The target is 4-hydroxy-tetrahydrodipicolinate synthase from Actinomycetes, shown here as a sequence that may cover only one domain: MKYAVPDAARFGAFARDAGLERFVWVAGLAELYAPSYFATGATGFTSGLVNVAPAVSLDMLEALRAGDYVAAMKVWERIRRFEELRAEEQSANNVTVIKEALSVLGLCRREVRAPSRVLPEARRTEVAEQIAAWAL

The starting design is a 67-residue minibinder: GPARFRIRLFEEDDRLRAVVTPLNAEAAEIFGTTGFLFTDDRGRLVAILLFRDDDGRPRSNTITRPR

Predicted starting complex, target first:
Amino acid sequence: MKYAVPDAARFGAFARDAGLERFVWVAGLAELYAPSYFATGATGFTSGLVNVAPAVSLDMLEALRAGDYVAAMKVWERIRRFEELRAEEQSANNVTVIKEALSVLGLCRREVRAPSRVLPEARRTEVAEQIAAWAL
Amino acid sequence: GPARFRIRLFEEDDRLRAVVTPLNAEAAEIFGTTGFLFTDDRGRLVAILLFRDDDGRPRSNTITRPR
């Protein structure tokens, strides 16, 4: 069951009212929300970042499954700006930011389908800076 | 409403493979920009990557870390 409301207390109540044991509860708002949702009962999360840097997403999962929130928040700080870029304009740039990151890594072309568009140069520069800072 | 996916996991030649099917329009809209991170019943850390191939068909890849 994927839950995508940005309110971890409401997620926790909803999961318990529906029967916590009836489902595997997956936090639906990616790495920025995964730590708070794990605190209220999630045991997995969704991710766009995983398509660009799967090792970083797995590092987050590993820390959260171990209950190591210090380590989880270190991952969170490394990827915060990238995730904010994905969420801009109510996530209108989500796919575009992922494809830009893959283009920076040489893994696909920058082209996107309408209604998506190629990121402005300043945002493309920020994506490249974030990828470089991760030292993949 | 919430995006809903069906995930089927298969053991194949000591590898974990996944088939992911979007079950509603919300899931189909974000397919290829969403992956899943969870622990399977053997304790492995699992990442499922969703993407669309060059023909637009939904595809997935699975990455694990052993326990």

The site combines an exposed strand edge with neighboring helices. Binder G35 and L37, in the third strand, form backbone hydrogen bonds with target S47 and F45. The L37 side chain sits among target F45, V50, S57, L58 and L61, while binder F36 rests against target T46. Binder L45, A47, L49 and I63 cover the helical surface between target V50 and E62, and binder R65 forms salt bridges with target D59 and E62. Off to one side, binder T33 touches target V95.

All structures and binding effects here are computed rather than measured, so they may be mistaken. Each mutant is made from, and compared with, the baseline, meaning the best design up to that point. Substitutions are always in the binder.

## Mutant 1: P2->V + F36->T

The predicted effect of P2->V + F36->T is strongly negative. In the baseline, P2 lies in the N-terminal loop and only grazes target K2, while F36 lies against target T46, between the residues that pair with the target's strand. The mutant cannot be placed reliably on the target, so there are no new contacts to examine. Losing the aromatic ring is a plausible cause, but the two substitutions are not separated. The starting design remains the baseline.

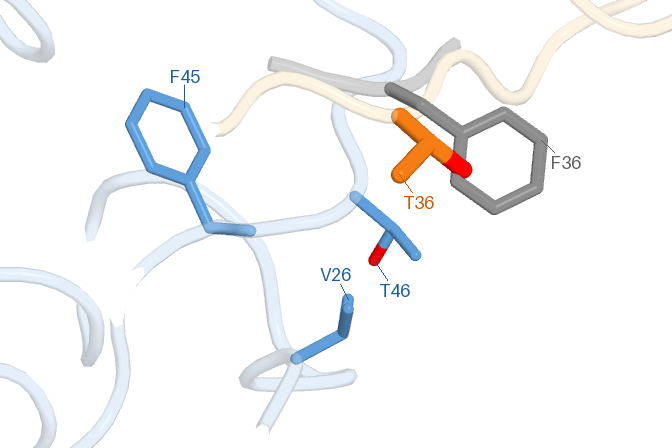
F36->T near target V26, F45 and T46, with the old side chain in gray, the new one in orange and target residues in blue. Here and below, any dashes link polar atoms that lie close in one sampled model; the text counts only contacts that most of the models share.

## Mutant 2: F36->G + L37->F

With F36->G + L37->F, the binder is predicted to bind far more weakly. Again no dependable bound model emerges. Glycine removes the side chain that meets target T46 and makes the pairing strand more flexible. Phenylalanine brings a rigid ring to the hollow that L37 fills between target F45, V50 and L61. Either could disrupt the center of the interface, and neither is kept.

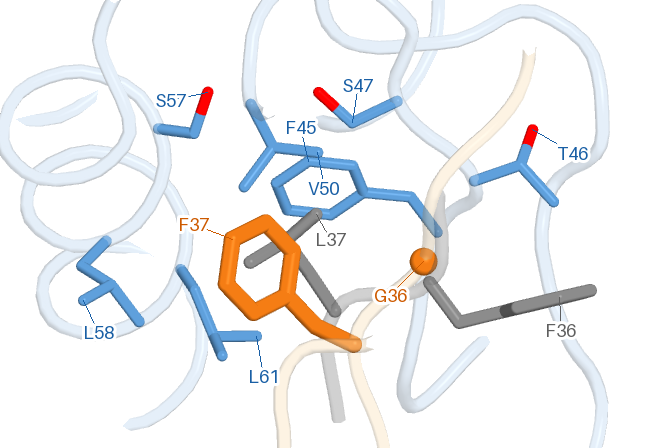
F36->G and L37->F beside target F45, T46, S47, V50, S57, L58 and L61.

## Mutant 3: I30->D + A47->F

I30->D + A47->F has a negative predicted effect. Binder position 30, in the helix, goes from brushing target K2 to forming a salt bridge with it. In the fourth strand, A47 fits against target L58, whereas F47 reaches toward target V50. Binder L49 then loses its contact with V50, and binder I63 loses target P54. The ring may be crowding out its neighbors, though a cost from replacing hydrophobic I30 cannot be excluded. The baseline stands.

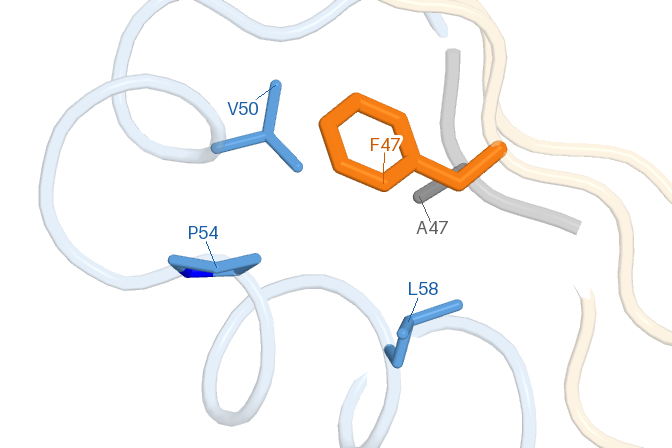
A47->F among target V50, P54 and L58.

## Mutant 4: T34->E + S60->A

The mutant carrying T34->E + S60->A is predicted to bind more tightly. T34, in the loop before the pairing strand, has only glancing contact with target T46, S47 and N51. The longer glutamate lies against T46 and S47, hydrogen bonds to T46 and forms a salt bridge with target K2. Binder position 60, in the fifth strand, has no lasting target contact as either residue. The contacts suggest E34 as the source of the gain, but it is not tested alone. Both substitutions enter the baseline.

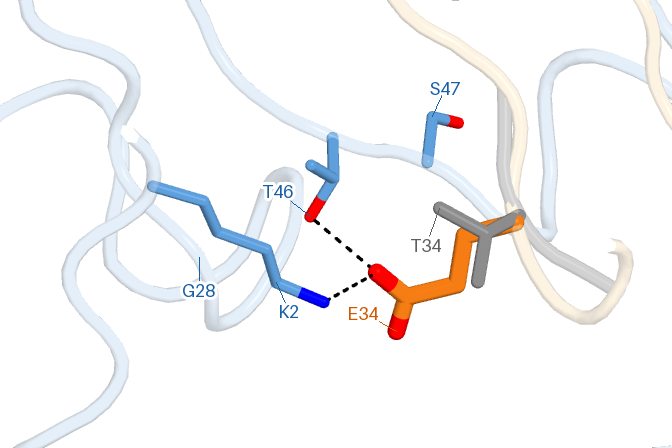
T34->E with target K2, G28, T46 and S47.

## Mutant 5: L49->E

For L49->E, the predicted effect is negative. Leucine at this fourth-strand position lies against target V50 and N51, while glutamate only skims these residues and P54. A carboxylate is costly to take out of water, and this patch offers no positive charge in return, which may explain the loss. The baseline keeps L49.

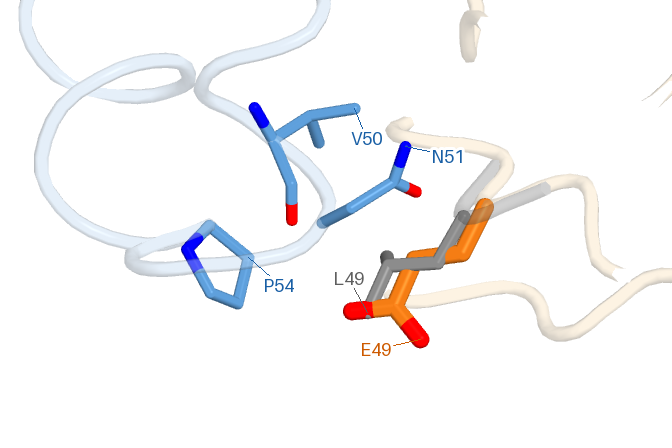
L49->E facing target V50, N51 and P54.

## Mutant 6: F36->S + F38->W

F36->S + F38->W is predicted to bind much more weakly. Both positions flank binder L37 in the pairing strand. F36 contacts target T46 in the baseline, and F38 lightly touches target T43, G44 and L61. The mutant yields no trustworthy placement. The larger tryptophan might not fit, but this is also another steep loss in a mutant lacking F36. Both phenylalanines stay.

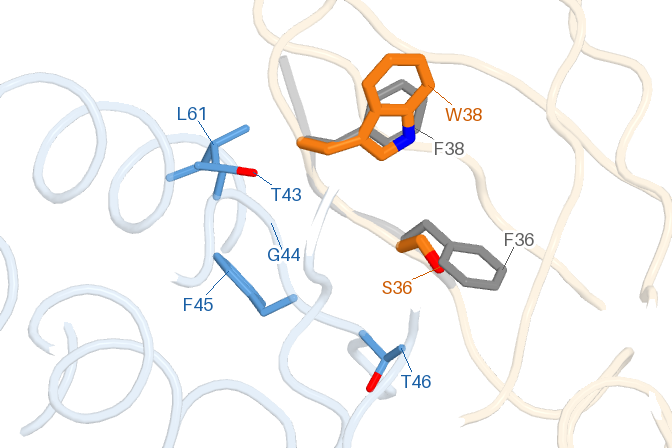
F36->S and F38->W alongside target T43, G44, F45, T46 and L61.

## Mutant 7: F5->R

F5->R gives a negative predicted effect. F5, in the binder's first strand, leans against target K2. Arginine makes no stable target contact, and the binder changes position. A positive side chain is probably a poor replacement for a nonpolar ring next to a lysine, and the ring may also support the binder's own fold. F5 is retained.

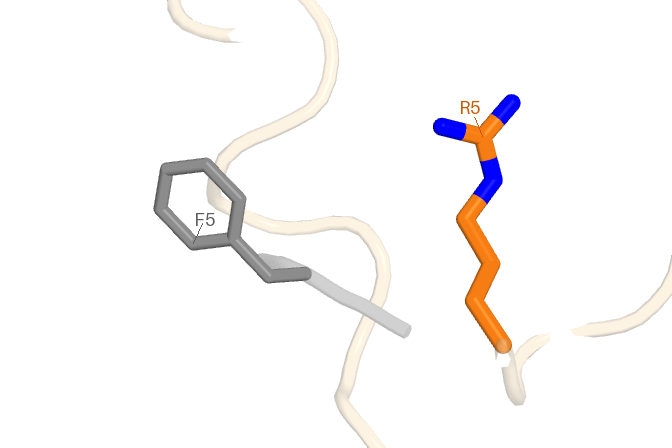
F5->R, with the old binder laid onto the new pose and no target residue near enough to draw.

## Mutant 8: L49->Q

The predicted effect of L49->Q is positive. Glutamine gives up leucine's contact with target N51, but stays against target V50 and adds a hydrogen bond to its backbone. The contrast with mutant 5 is useful: glutamine is about the size of glutamate, but is neutral and can donate a hydrogen bond. The patch therefore seems to accept a polar group that is uncharged and has a partner. Q49 joins the baseline.

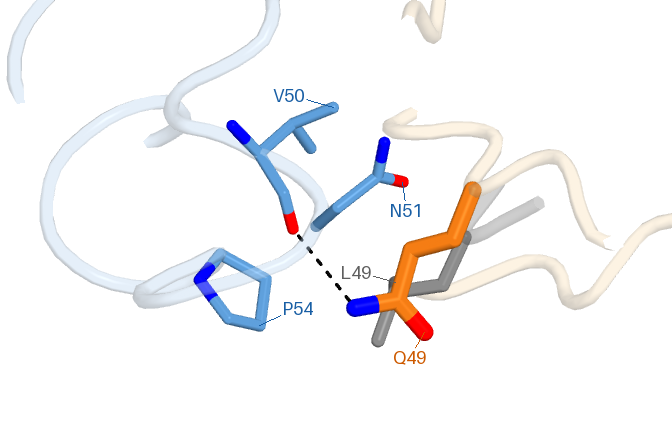
L49->Q next to target V50, N51 and P54.

## Mutant 9: Q49->I

With Q49->I, the design is predicted to bind more weakly. Isoleucine still touches target V50, but its side chain cannot make the hydrogen bond to the backbone. Elsewhere, binder P2 gains contact with target F14, and binder F5 with target K2. These apparently do not make up for the lost bond in this pose, and Q49 stays in the baseline.

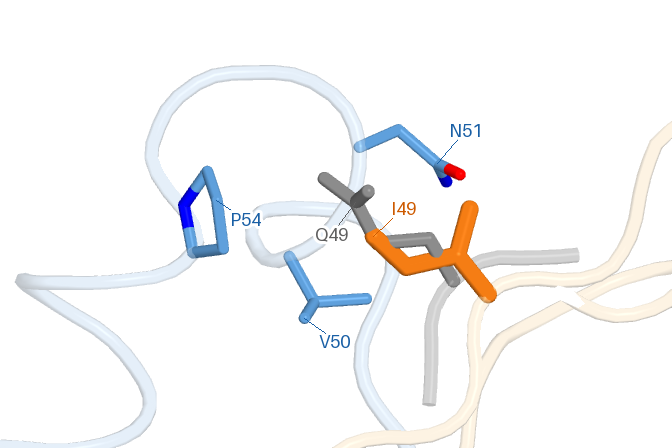
Q49->I beside target V50, N51 and P54.

## Mutant 10: F36->D + D54->E

A large negative effect is predicted for F36->D + D54->E. The binder moves, and D36 forms a salt bridge with target K2 in place of the ring's contact with T46. Binder loop position 54 loses its faint contact with target R110. Every mutant that replaces F36, whether with threonine, glycine, serine or aspartate, fares far worse. Each carries a second substitution, but the pattern suggests that a bulky hydrophobic residue matters here more than a salt bridge. The baseline is unchanged.

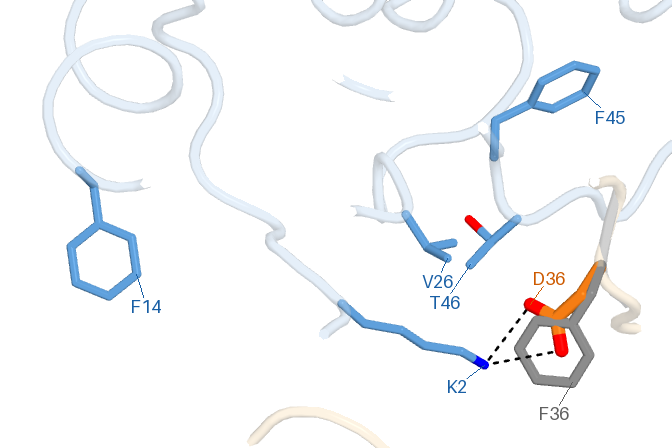
F36->D with target K2, F14, V26, F45 and T46.

## Mutant 11: G32->D + Q49->I

G32->D + Q49->I is predicted to bind more tightly. G32, in the loop after the binder's helix, hardly reaches target N51, whereas D32 forms a salt bridge with target K99. The pose shifts, binder T33 gains contact with target I98 and K99, and binder E34 makes a backbone hydrogen bond with N51. I49 lacks glutamine's hydrogen bond but now lies against target V50, N51 and P54.

This mutant differs from mutant 9 only by D32, so the aspartate is what turns a loss into a gain. It may anchor the loop in a pose that also suits isoleucine, although D32 with Q49 is untested. Both substitutions are carried forward.

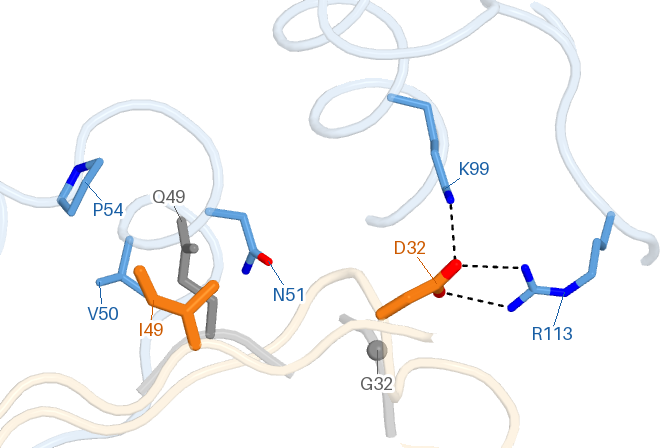
G32->D and Q49->I with target V50, N51, P54, K99 and R113.

## Mutant 12: L37->M

The predicted effect is negative for L37->M. Methionine keeps the backbone pairing with target F45 and all of leucine's neighbors, and also touches target S47 as the binder shifts. The contacts alone do not explain the loss. Branched leucine may simply fill this hollow better than a more flexible, linear chain. L37 remains.

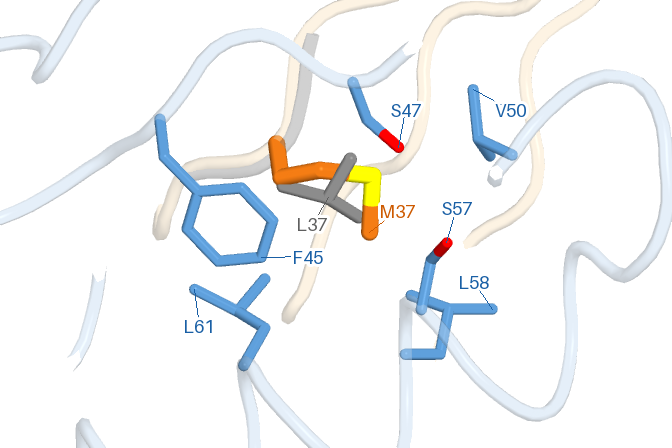
L37->M surrounded by target F45, S47, V50, S57, L58 and L61.

## Mutant 13: E34->T + P58->R

E34->T + P58->R is predicted to bind about as tightly as the baseline. Threonine loses the contact with target T46 but keeps the backbone hydrogen bond with target N51. Binder position 58, in the fifth strand, stays clear of the target, while binder R8 comes near the like charge of target R22. Unless the substitutions offset each other, the glutamate side chain matters little in this pose, where it already lacks its salt bridge to target K2. Neither change is adopted.

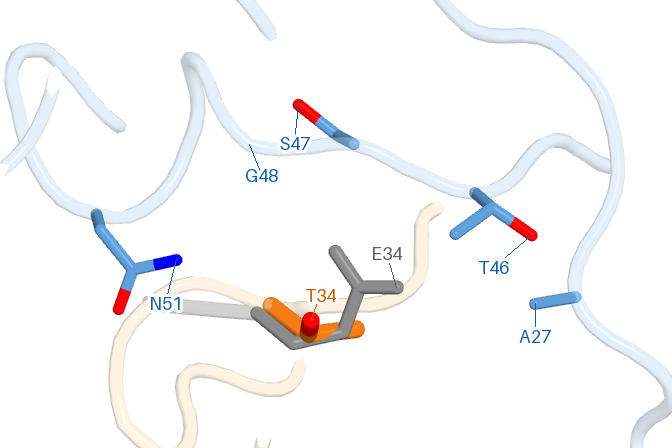
E34->T near target A27, T46, S47, G48 and N51.

## Mutant 14: E26->A

For E26->A, the predicted effect is neutral. This position in the binder's helix makes no sustained target contact before or after, and alanine is readily accommodated in helices, so little change is unsurprising. The baseline keeps E26.

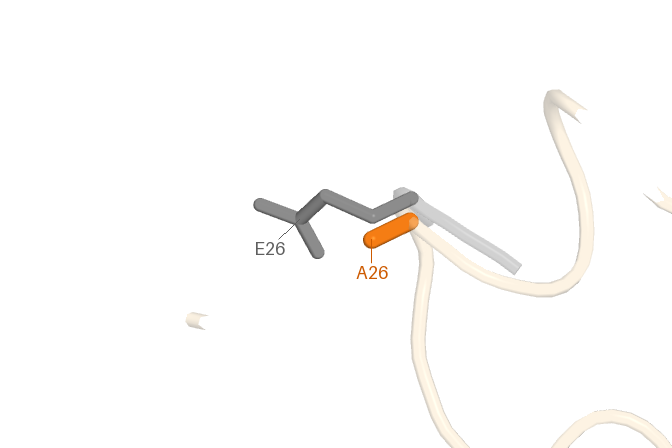
E26->A, with no target residue close enough to be shown.

## Mutant 15: L9->F + R42->Q

With L9->F + R42->Q, the binder is predicted to bind far more weakly. L9, in the first strand, grazes target L20, and F9 loses even that. Binder loop position 42 has no persistent target contact in either form. Yet the pose shifts: binder D32 loses its salt bridge with target K99, and binder T33 loses both target I98 and its backbone hydrogen bond with N51. The effect appears indirect and cannot be assigned to one substitution. Both are dropped.

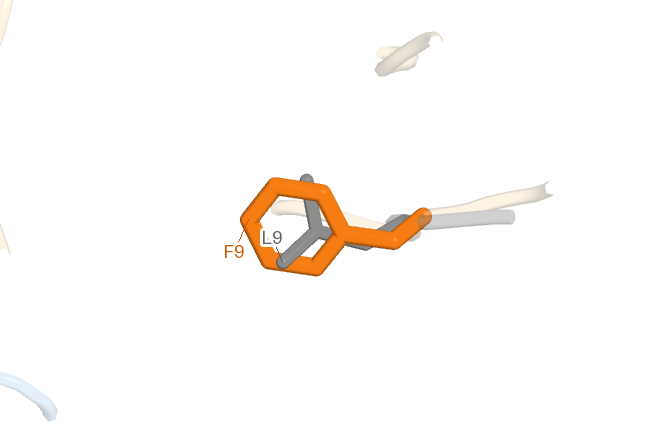
L9->F, with the old binder laid onto the new pose and no target residue within drawing range.

## Mutant 16: T64->A

T64->A has a strongly negative predicted effect. Neither residue has a regular target contact, but the position lies in the fifth strand between binder I63 and R65, which do. The binder shifts and loses the same D32 and T33 interactions as in mutant 15. Binder P2 now meets target M1 and F14, and binder A3 pairs with the backbone of target K2. Local contacts do not explain the shift, though threonine favors strands more than alanine does and may help hold the sheet in shape. T64 is kept.

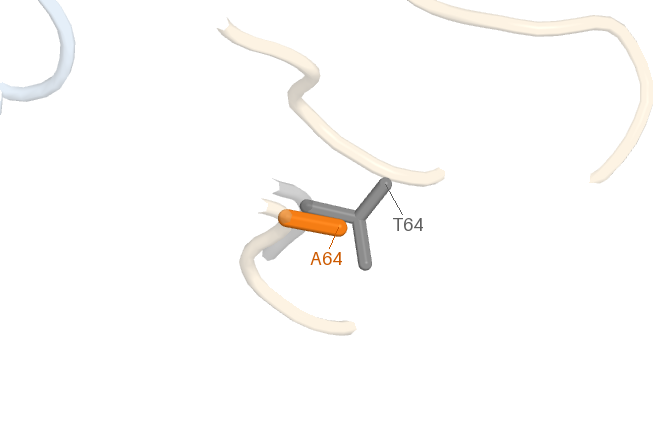
T64->A, with no target residue near enough to appear.

## The resulting design

The best design overall is mutant 11, which differs from the start by G32->D + T34->E + L49->I + S60->A: GPARFRIRLFEEDDRLRAVVTPLNAEAAEIFDTEGFLFTDDRGRLVAIILFRDDDGRPRANTITRPR

It is predicted to bind far more tightly than the starting design, and its interface is modelled with confidence. Besides the original strand pairing, binder A3, F5 and I7 form backbone hydrogen bonds with target A27, W25 and F23. Binder I7, F36 and F38 gather around target W25.

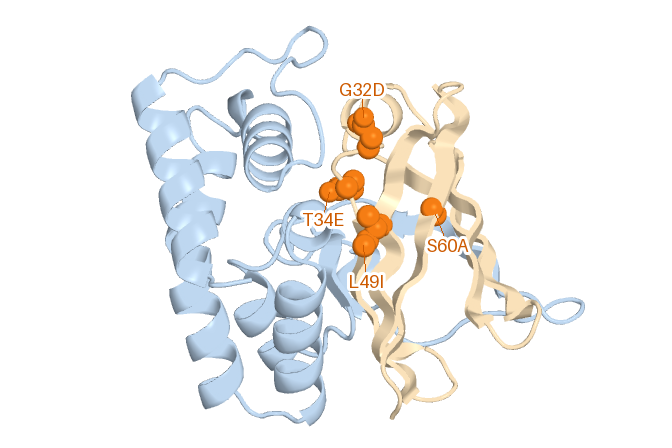
The whole final complex, with the target in pale blue, the binder in pale orange and side chains that differ from the start as orange spheres.

## What this target wants

The predictions favor a binder that pairs with the target's exposed strands and covers the adjacent helical surface with well-fitted hydrophobic side chains. At the center, they favor G35 and L37 pairing with target S47 and F45, leucine over methionine at 37, and phenylalanine at 36. In the first strand, phenylalanine is preferred to arginine at 5. Binder L45, a small A47 and I63 cover target P54, L58 and L61. Position 49 suits glutamine in the earlier pose and accommodates isoleucine alongside D32, while glutamate is disfavored.

Around the rim, the predictions favor aspartate at 32 to meet target K99, with T33 against target V95 and I98. Binder R65 keeps its salt bridges with target D59 and E62, though it is never varied. Position 26, and probably 34 and 58, offer some freedom.

The changes to avoid are small or polar residues at 36, alanine at 64 and, less certainly, bulk at 47 or the combination L9->F + R42->Q. Extra contacts do not guarantee tighter predicted binding, and a residue that never touches the target can still matter to the modelled pose.